Mutating an antibody Fv against a PAAR domain protein

The target was a zinc-binding Pro-Ala-Ala-Arg (PAAR) domain protein from Pseudomonadota, associated with type VI secretion. Its binding site was a patch of strands and loops rich in histidine and cysteine.

Target sequence: MSKPLIIVGDSHSHGGNVLNSSADMDIGGKLVACEGDEALCHVHGLTKIGAATSNITCGGRRVACDGDRLACGAVLKASQDAVDCF

Starting Fv: VH: EVQLVQSGAEVKKPGASVKVSCKASGYTFTHRAIHWVRQAPGQGLEWIGGILALGDVAKYRQKFQGRVTMTADTSTSTVYMELSSLRSEDTAVYYCARLRMRYSYGSGGENEEVWGQGTLVTVSS VL: DVQVTQSPSSLSASVGDRVTITCRSSQSLDYGDYGEGLSWYLHKPGKAPQLLIYEGSNRASGVPDRFSGSGSGTDFTLTISSLQPEDFATYYCMQDLDLPLTFGQGTKVEIK

All structures and outcomes here were computed, so each statement about binding is a prediction with no measured affinity behind it. HC and LC mark the binder's heavy and light chains, numbered sequentially along each sequence and not by an antibody scheme. Each step was compared with the template, the best design up to that point.

Step 1 made LC Y31L/L99F. LC Y31, in CDR-L1, had hydrogen bonded to target H14, bonded through its backbone to target R69 and rested on target G73. LC L99, in CDR-L3, had touched target V43. The variant underperformed badly in silico and was dropped. It could not be placed reliably on the target, so there were no new contacts to interpret, and neither mutation could be blamed alone.

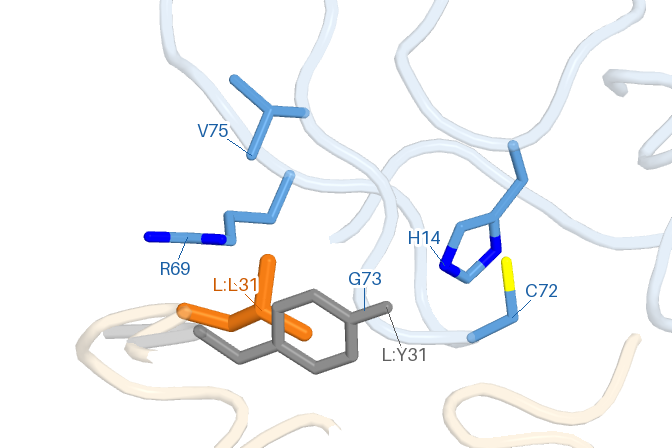
LC Y31L overlaid on the template's pose near target H14, R69 and G73, with the old side chain gray, the new one orange and target residues blue. These views use one predicted model apiece and draw its polar contacts as dashes; the discussion ignores those that don't recur across predictions.

Step 2 made LC Y31E/G37A, replacing the same tyrosine along with a CDR-L1 glycine that had no lasting target contact. This pair outperformed the starting design in silico and became the template. LC E31 kept the contacts with target H14 and G73 but lost the backbone bond to R69, while LC A37 stayed off the target. Elsewhere, HC M101 reached target T47 and LC L99 reached target H42. A flexible carboxylate may have suited the histidine, and the positive arginine nearby, better than a phenol ring did.

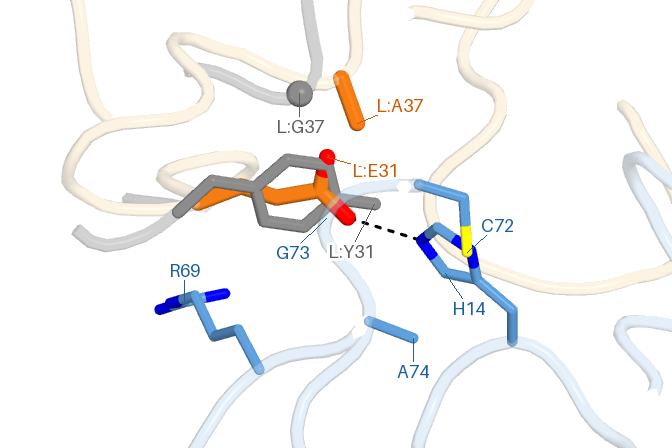
LC Y31E/G37A, shown with target H14, R69 and G73.

In step 3, LC E31Y restored tyrosine where glutamate had met target H14 and G73. The reversal was expected to hurt, and glutamate stayed. The backbone bond to target R69 returned and HC Y103 touched target T47, but the contacts gained in step 2 disappeared. Because LC A37 was held constant, this comparison isolated a preference for glutamate over tyrosine.

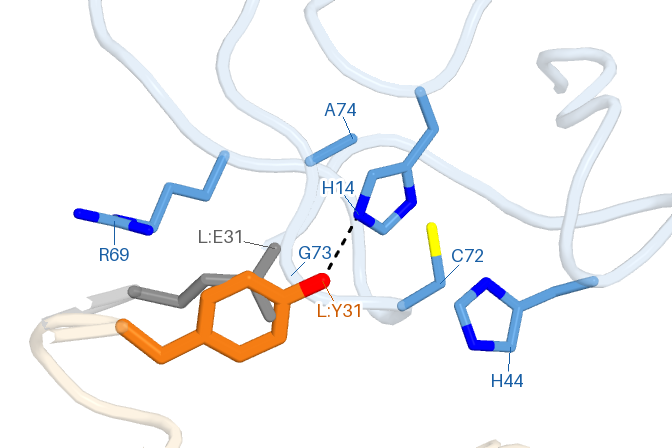
LC E31Y beside target H14, R69 and G73.

Step 4 tested HC M101T in CDR-H3, where methionine had lain against target H44 and T47. Threonine underperformed in silico and was not kept. It reached only target H44, and HC A33 lost both its packing and its backbone hydrogen bond with that histidine. The long methionine probably helped seat the neighboring CDR-H1 loop as well as making its own contacts.

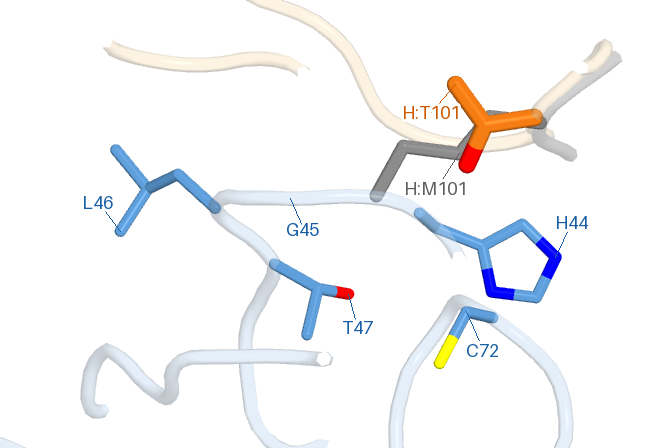
HC M101T with target H44, G45 and T47.

Step 5 placed HC V57T in CDR-H2, at a valine that had leaned on target H42. No appreciable change was predicted, and the template kept valine. Threonine touched the same histidine, suggesting that a similar branched shape was enough and a hydroxyl was tolerated.

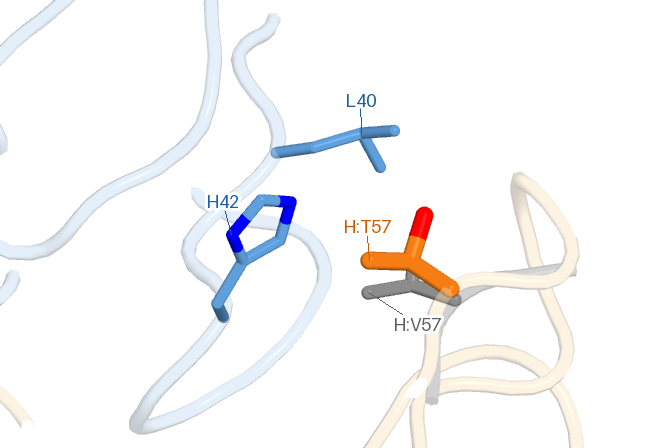
HC V57T near target L40 and H42.

Step 6 combined HC L52W/LC E31L. The CDR-H2 leucine had fitted against target L40 and G45, and the glutamate had engaged target H14 and G73. Together the mutations were expected to hurt severely, and both were discarded. No dependable bound arrangement emerged. Tryptophan may have been too bulky, and a leucine side chain cannot hydrogen bond to histidine, but these possibilities were not separated.

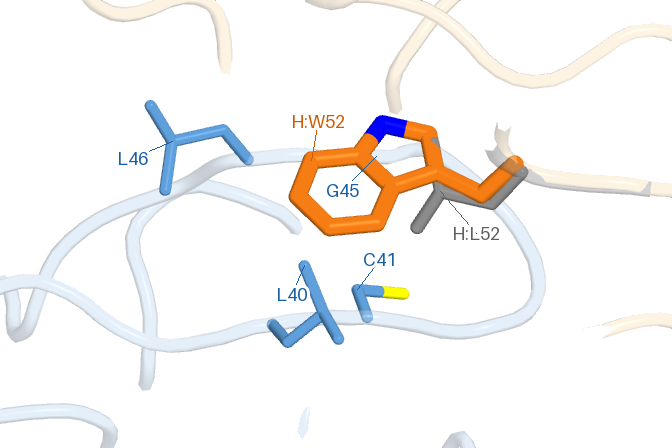
HC L52W superimposed on the template's pose, with target L40, G45 and L46.

Step 7 introduced HC Y103M/Y105D in CDR-H3. HC Y103 had contacted target K48 and A71, and HC Y105 had contacted target L46. The variant ran about level with the template in silico, so the tyrosines remained. Neither replacement held a steady contact, and HC M101 lost target T47. The contacts did not explain why these losses cost so little.

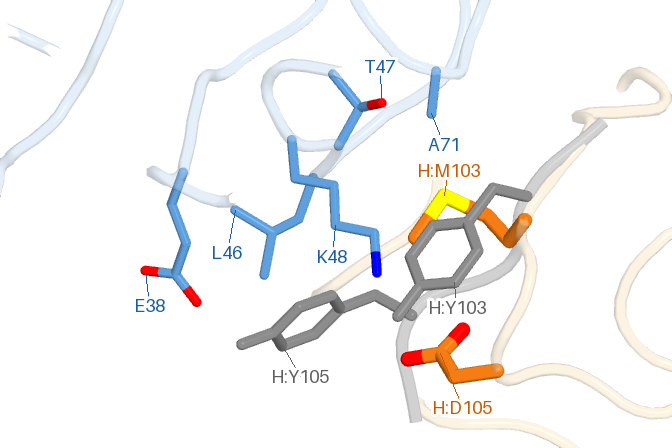
HC Y103M/Y105D with target L46, K48 and A71.

Step 8 made HC R32L/L99I. The CDR-H1 arginine had hydrogen bonded to the backbone of target H44, while the CDR-H3 leucine had only grazed target V43. The predicted effect was neutral, and the template stood. HC L32 merely brushed target H44 and G45, but HC I99 settled against target H44 and HC R102 against target C72. The added packing may have offset the lost bond.

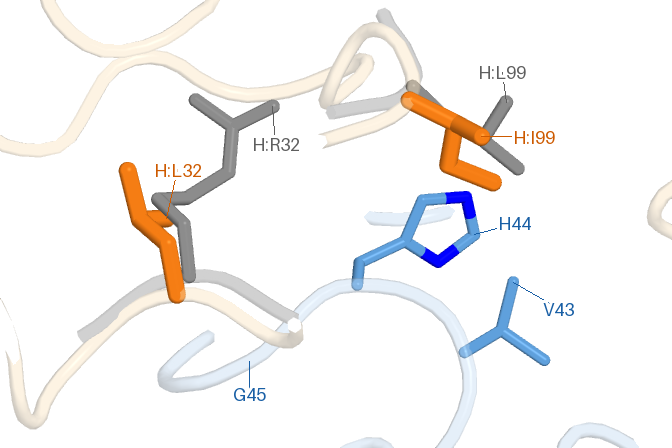
HC R32L/L99I around target V43, H44 and G45.

Step 9, LC D98E, lengthened a CDR-L3 side chain that had made only glancing contact with target S13. The mutation was expected to help and entered the template. Glutamate kept the same charge and the same marginal contact, so the modelled interface offered no clear reason for the gain.

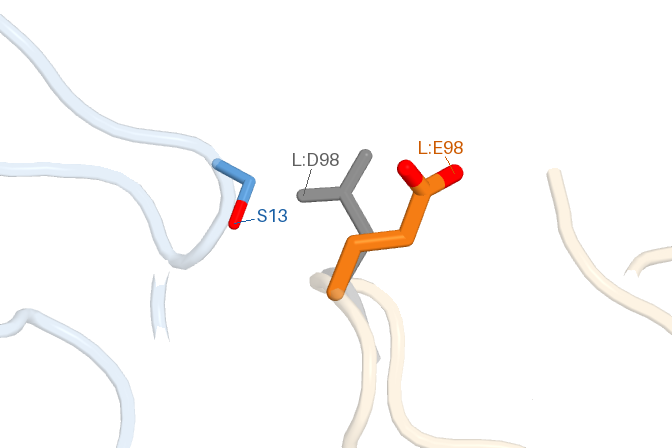
LC D98E next to target S13.

Step 10 tried HC L52Y alone, replacing the leucine that had sat against target L40 and G45. It underperformed by a wide margin in silico, and leucine was retained. Tyrosine touched target L40, G45 and L46, but its neighbors shifted: HC L54 lost target L40 and L46, and HC V57 traded target H42 for L40. The ring seemed to crowd the rest of CDR-H2 out of position, a reading also consistent with the tryptophan variant.

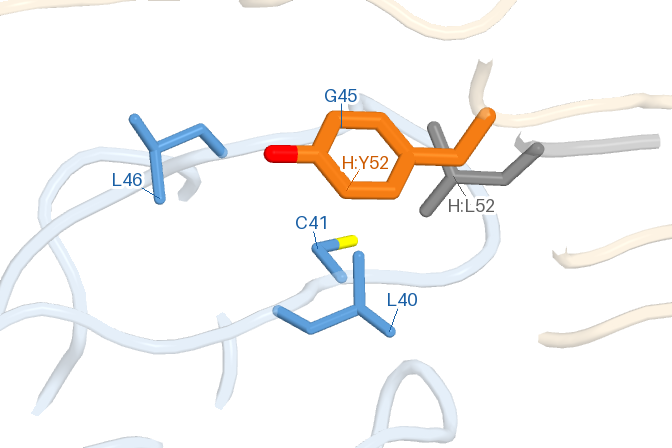
HC L52Y among target L40, G45 and L46.

Step 11 changed CDR-H1 with HC H31D/A33V. HC H31 had packed against target L46 and HC A33 against target H44, each also forming a backbone-to-backbone hydrogen bond with its partner. The pair outperformed the template in silico and was carried forward. Those interactions all survived, and HC V33 also reached target H42 and V43. Valine plausibly filled spare room along that loop, although its effect was not isolated from the aspartate's.

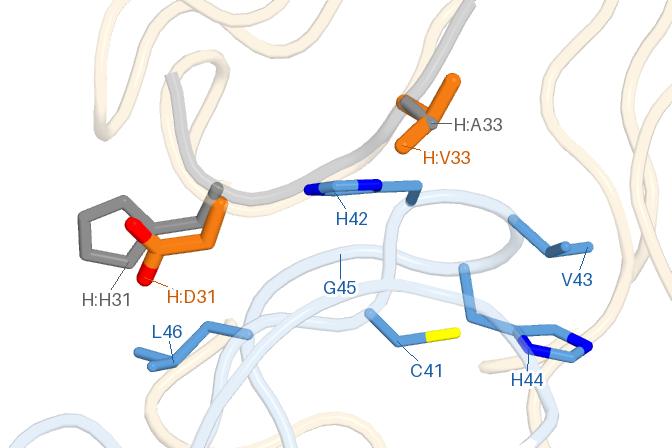
HC H31D/A33V along target H42, V43, H44 and L46.

Step 12 was HC G55D, at a CDR-H2 glycine that had scarcely reached target L40. Aspartate was expected to help, and this variant became the template. The new side chain lay against target L40 and hydrogen bonded to target H42. HC L52 gained target H42 and LC L101 gained target V43, although HC R32 lost its bond to the target H44 backbone. A short acceptor beside the histidine probably anchored the loop more closely.

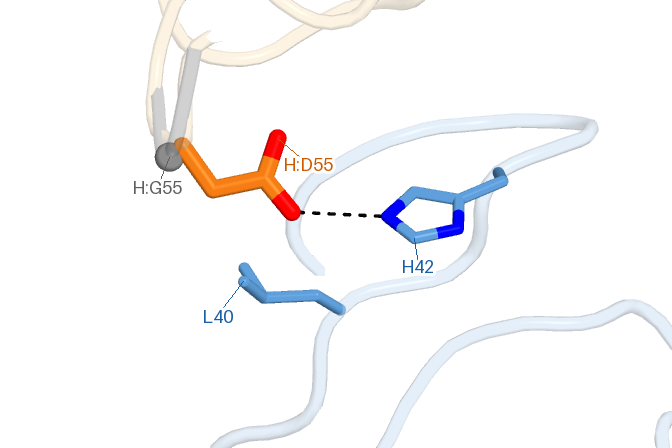
HC G55D beside target L40 and H42.

Step 13 paired HC D55A/LC G32D. The aspartate had engaged target L40 and H42, and the CDR-L1 glycine had just skimmed target R69. In silico the combination underperformed, leaving the template unchanged. LC D32 packed against target R69 and formed a salt bridge with it. However, HC A55 lost the hydrogen bond and hardly touched target L40, HC L54 also left L40, and the packing gained in step 12 vanished. The losses around CDR-H2 likely outweighed the new charge pair.

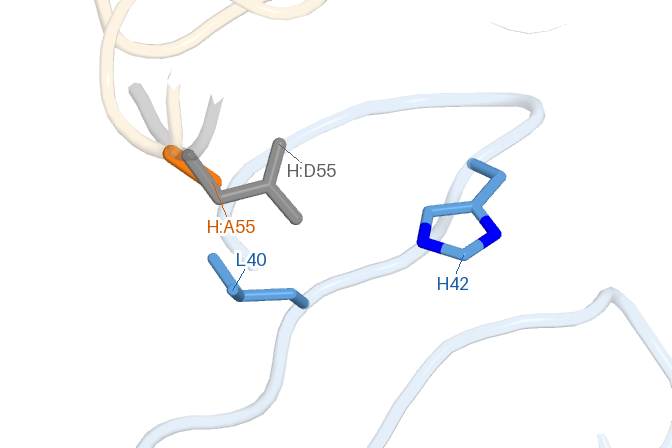
HC D55A with target L40 and H42.

Step 14 made LC E31Y/G32E, where glutamate had contacted target H14 and G73 and glycine had lain at the edge of target R69. This was expected to hurt and was not adopted. LC Y31 kept the H14 and G73 contacts, LC E32 formed a salt bridge with target R69, and LC Y34 gained a hydrogen bond to the target L70 backbone and packing with target C72. These gains did not explain the outcome, though step 3 suggested that the tyrosine carried a cost.

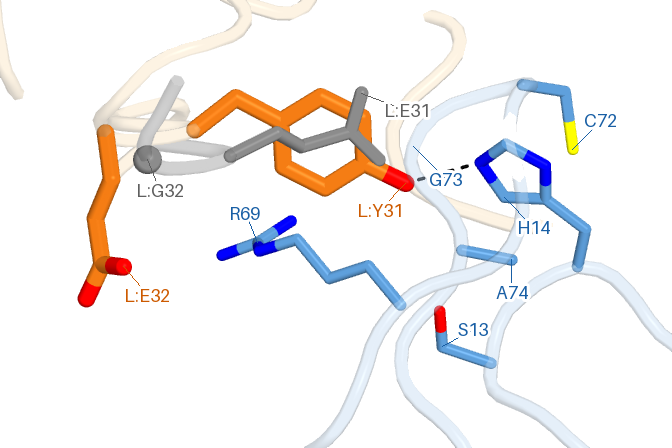
LC E31Y/G32E near target H14, R69, C72 and G73.

Step 15 tested HC D31M, at a residue that had packed against target L46 and bonded to its backbone. Methionine roughly matched aspartate in silico, and the template was kept. Both interactions persisted, as they had with histidine, suggesting that this position worked mainly through its backbone.

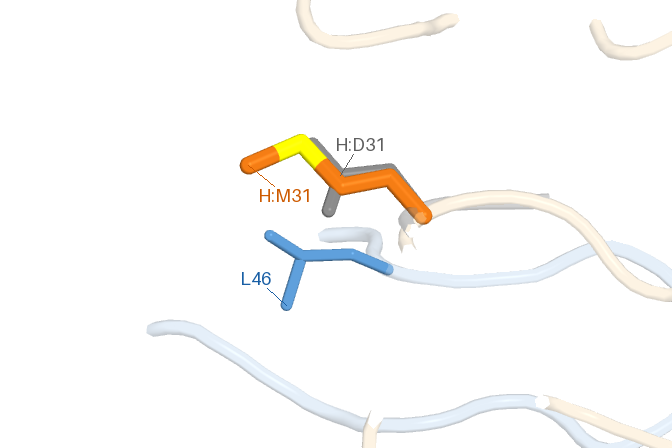
HC D31M against target L46.

The best design was the template from step 12, carrying HC H31D/A33V/G55D and LC Y31E/G37A/D98E. It far outperformed the starting Fv in silico, and its interface was modelled with confidence.

Final Fv: VH: EVQLVQSGAEVKKPGASVKVSCKASGYTFTDRVIHWVRQAPGQGLEWIGGILALDDVAKYRQKFQGRVTMTADTSTSTVYMELSSLRSEDTAVYYCARLRMRYSYGSGGENEEVWGQGTLVTVSS VL: DVQVTQSPSSLSASVGDRVTITCRSSQSLDEGDYGEALSWYLHKPGKAPQLLIYEGSNRASGVPDRFSGSGSGTDFTLTISSLQPEDFATYYCMQDLELPLTFGQGTKVEIK

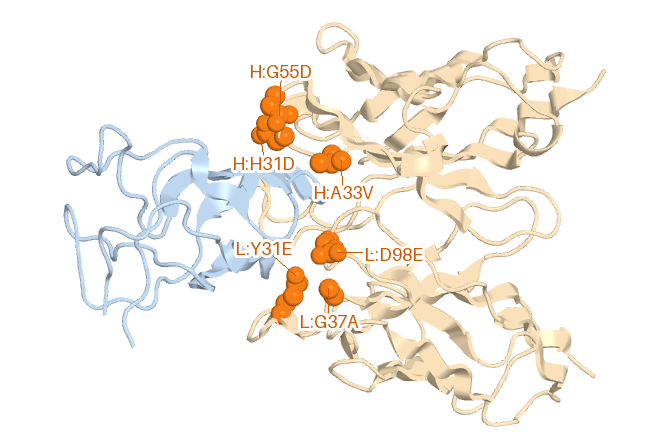
The final complex, with the target pale blue, the binder pale orange and side chains that differ from the start as orange spheres.

Overall, the predictions favored a binder fitted closely around the target stretch from L40 to T47. Backbone hydrogen bonds from HC 31 and HC 33 held target L46 and H44, while HC H35 bonded to the target V43 backbone. HC 31 tolerated different side chains, and the best design had a compact valine at HC 33. The models preferred leucine at HC 52 against target L40 and G45, aspartate at HC 55 toward target H42, and a long methionine at HC 101 across target H44 and T47. On the light chain they favored glutamate at LC 31, facing target H14, and at LC 98, for no evident structural reason.

The predictions argued against aromatic bulk at HC 52, threonine at HC 101 and tyrosine at LC 31. Leucine at LC 31 and alanine at HC 55 were also suspect, though tested only alongside other mutations. Salt bridges to target R69 did not rescue variants that gave up the favored acids, so preserving the fit at target H14 and H42 appeared to matter more for predicted binding than adding contacts.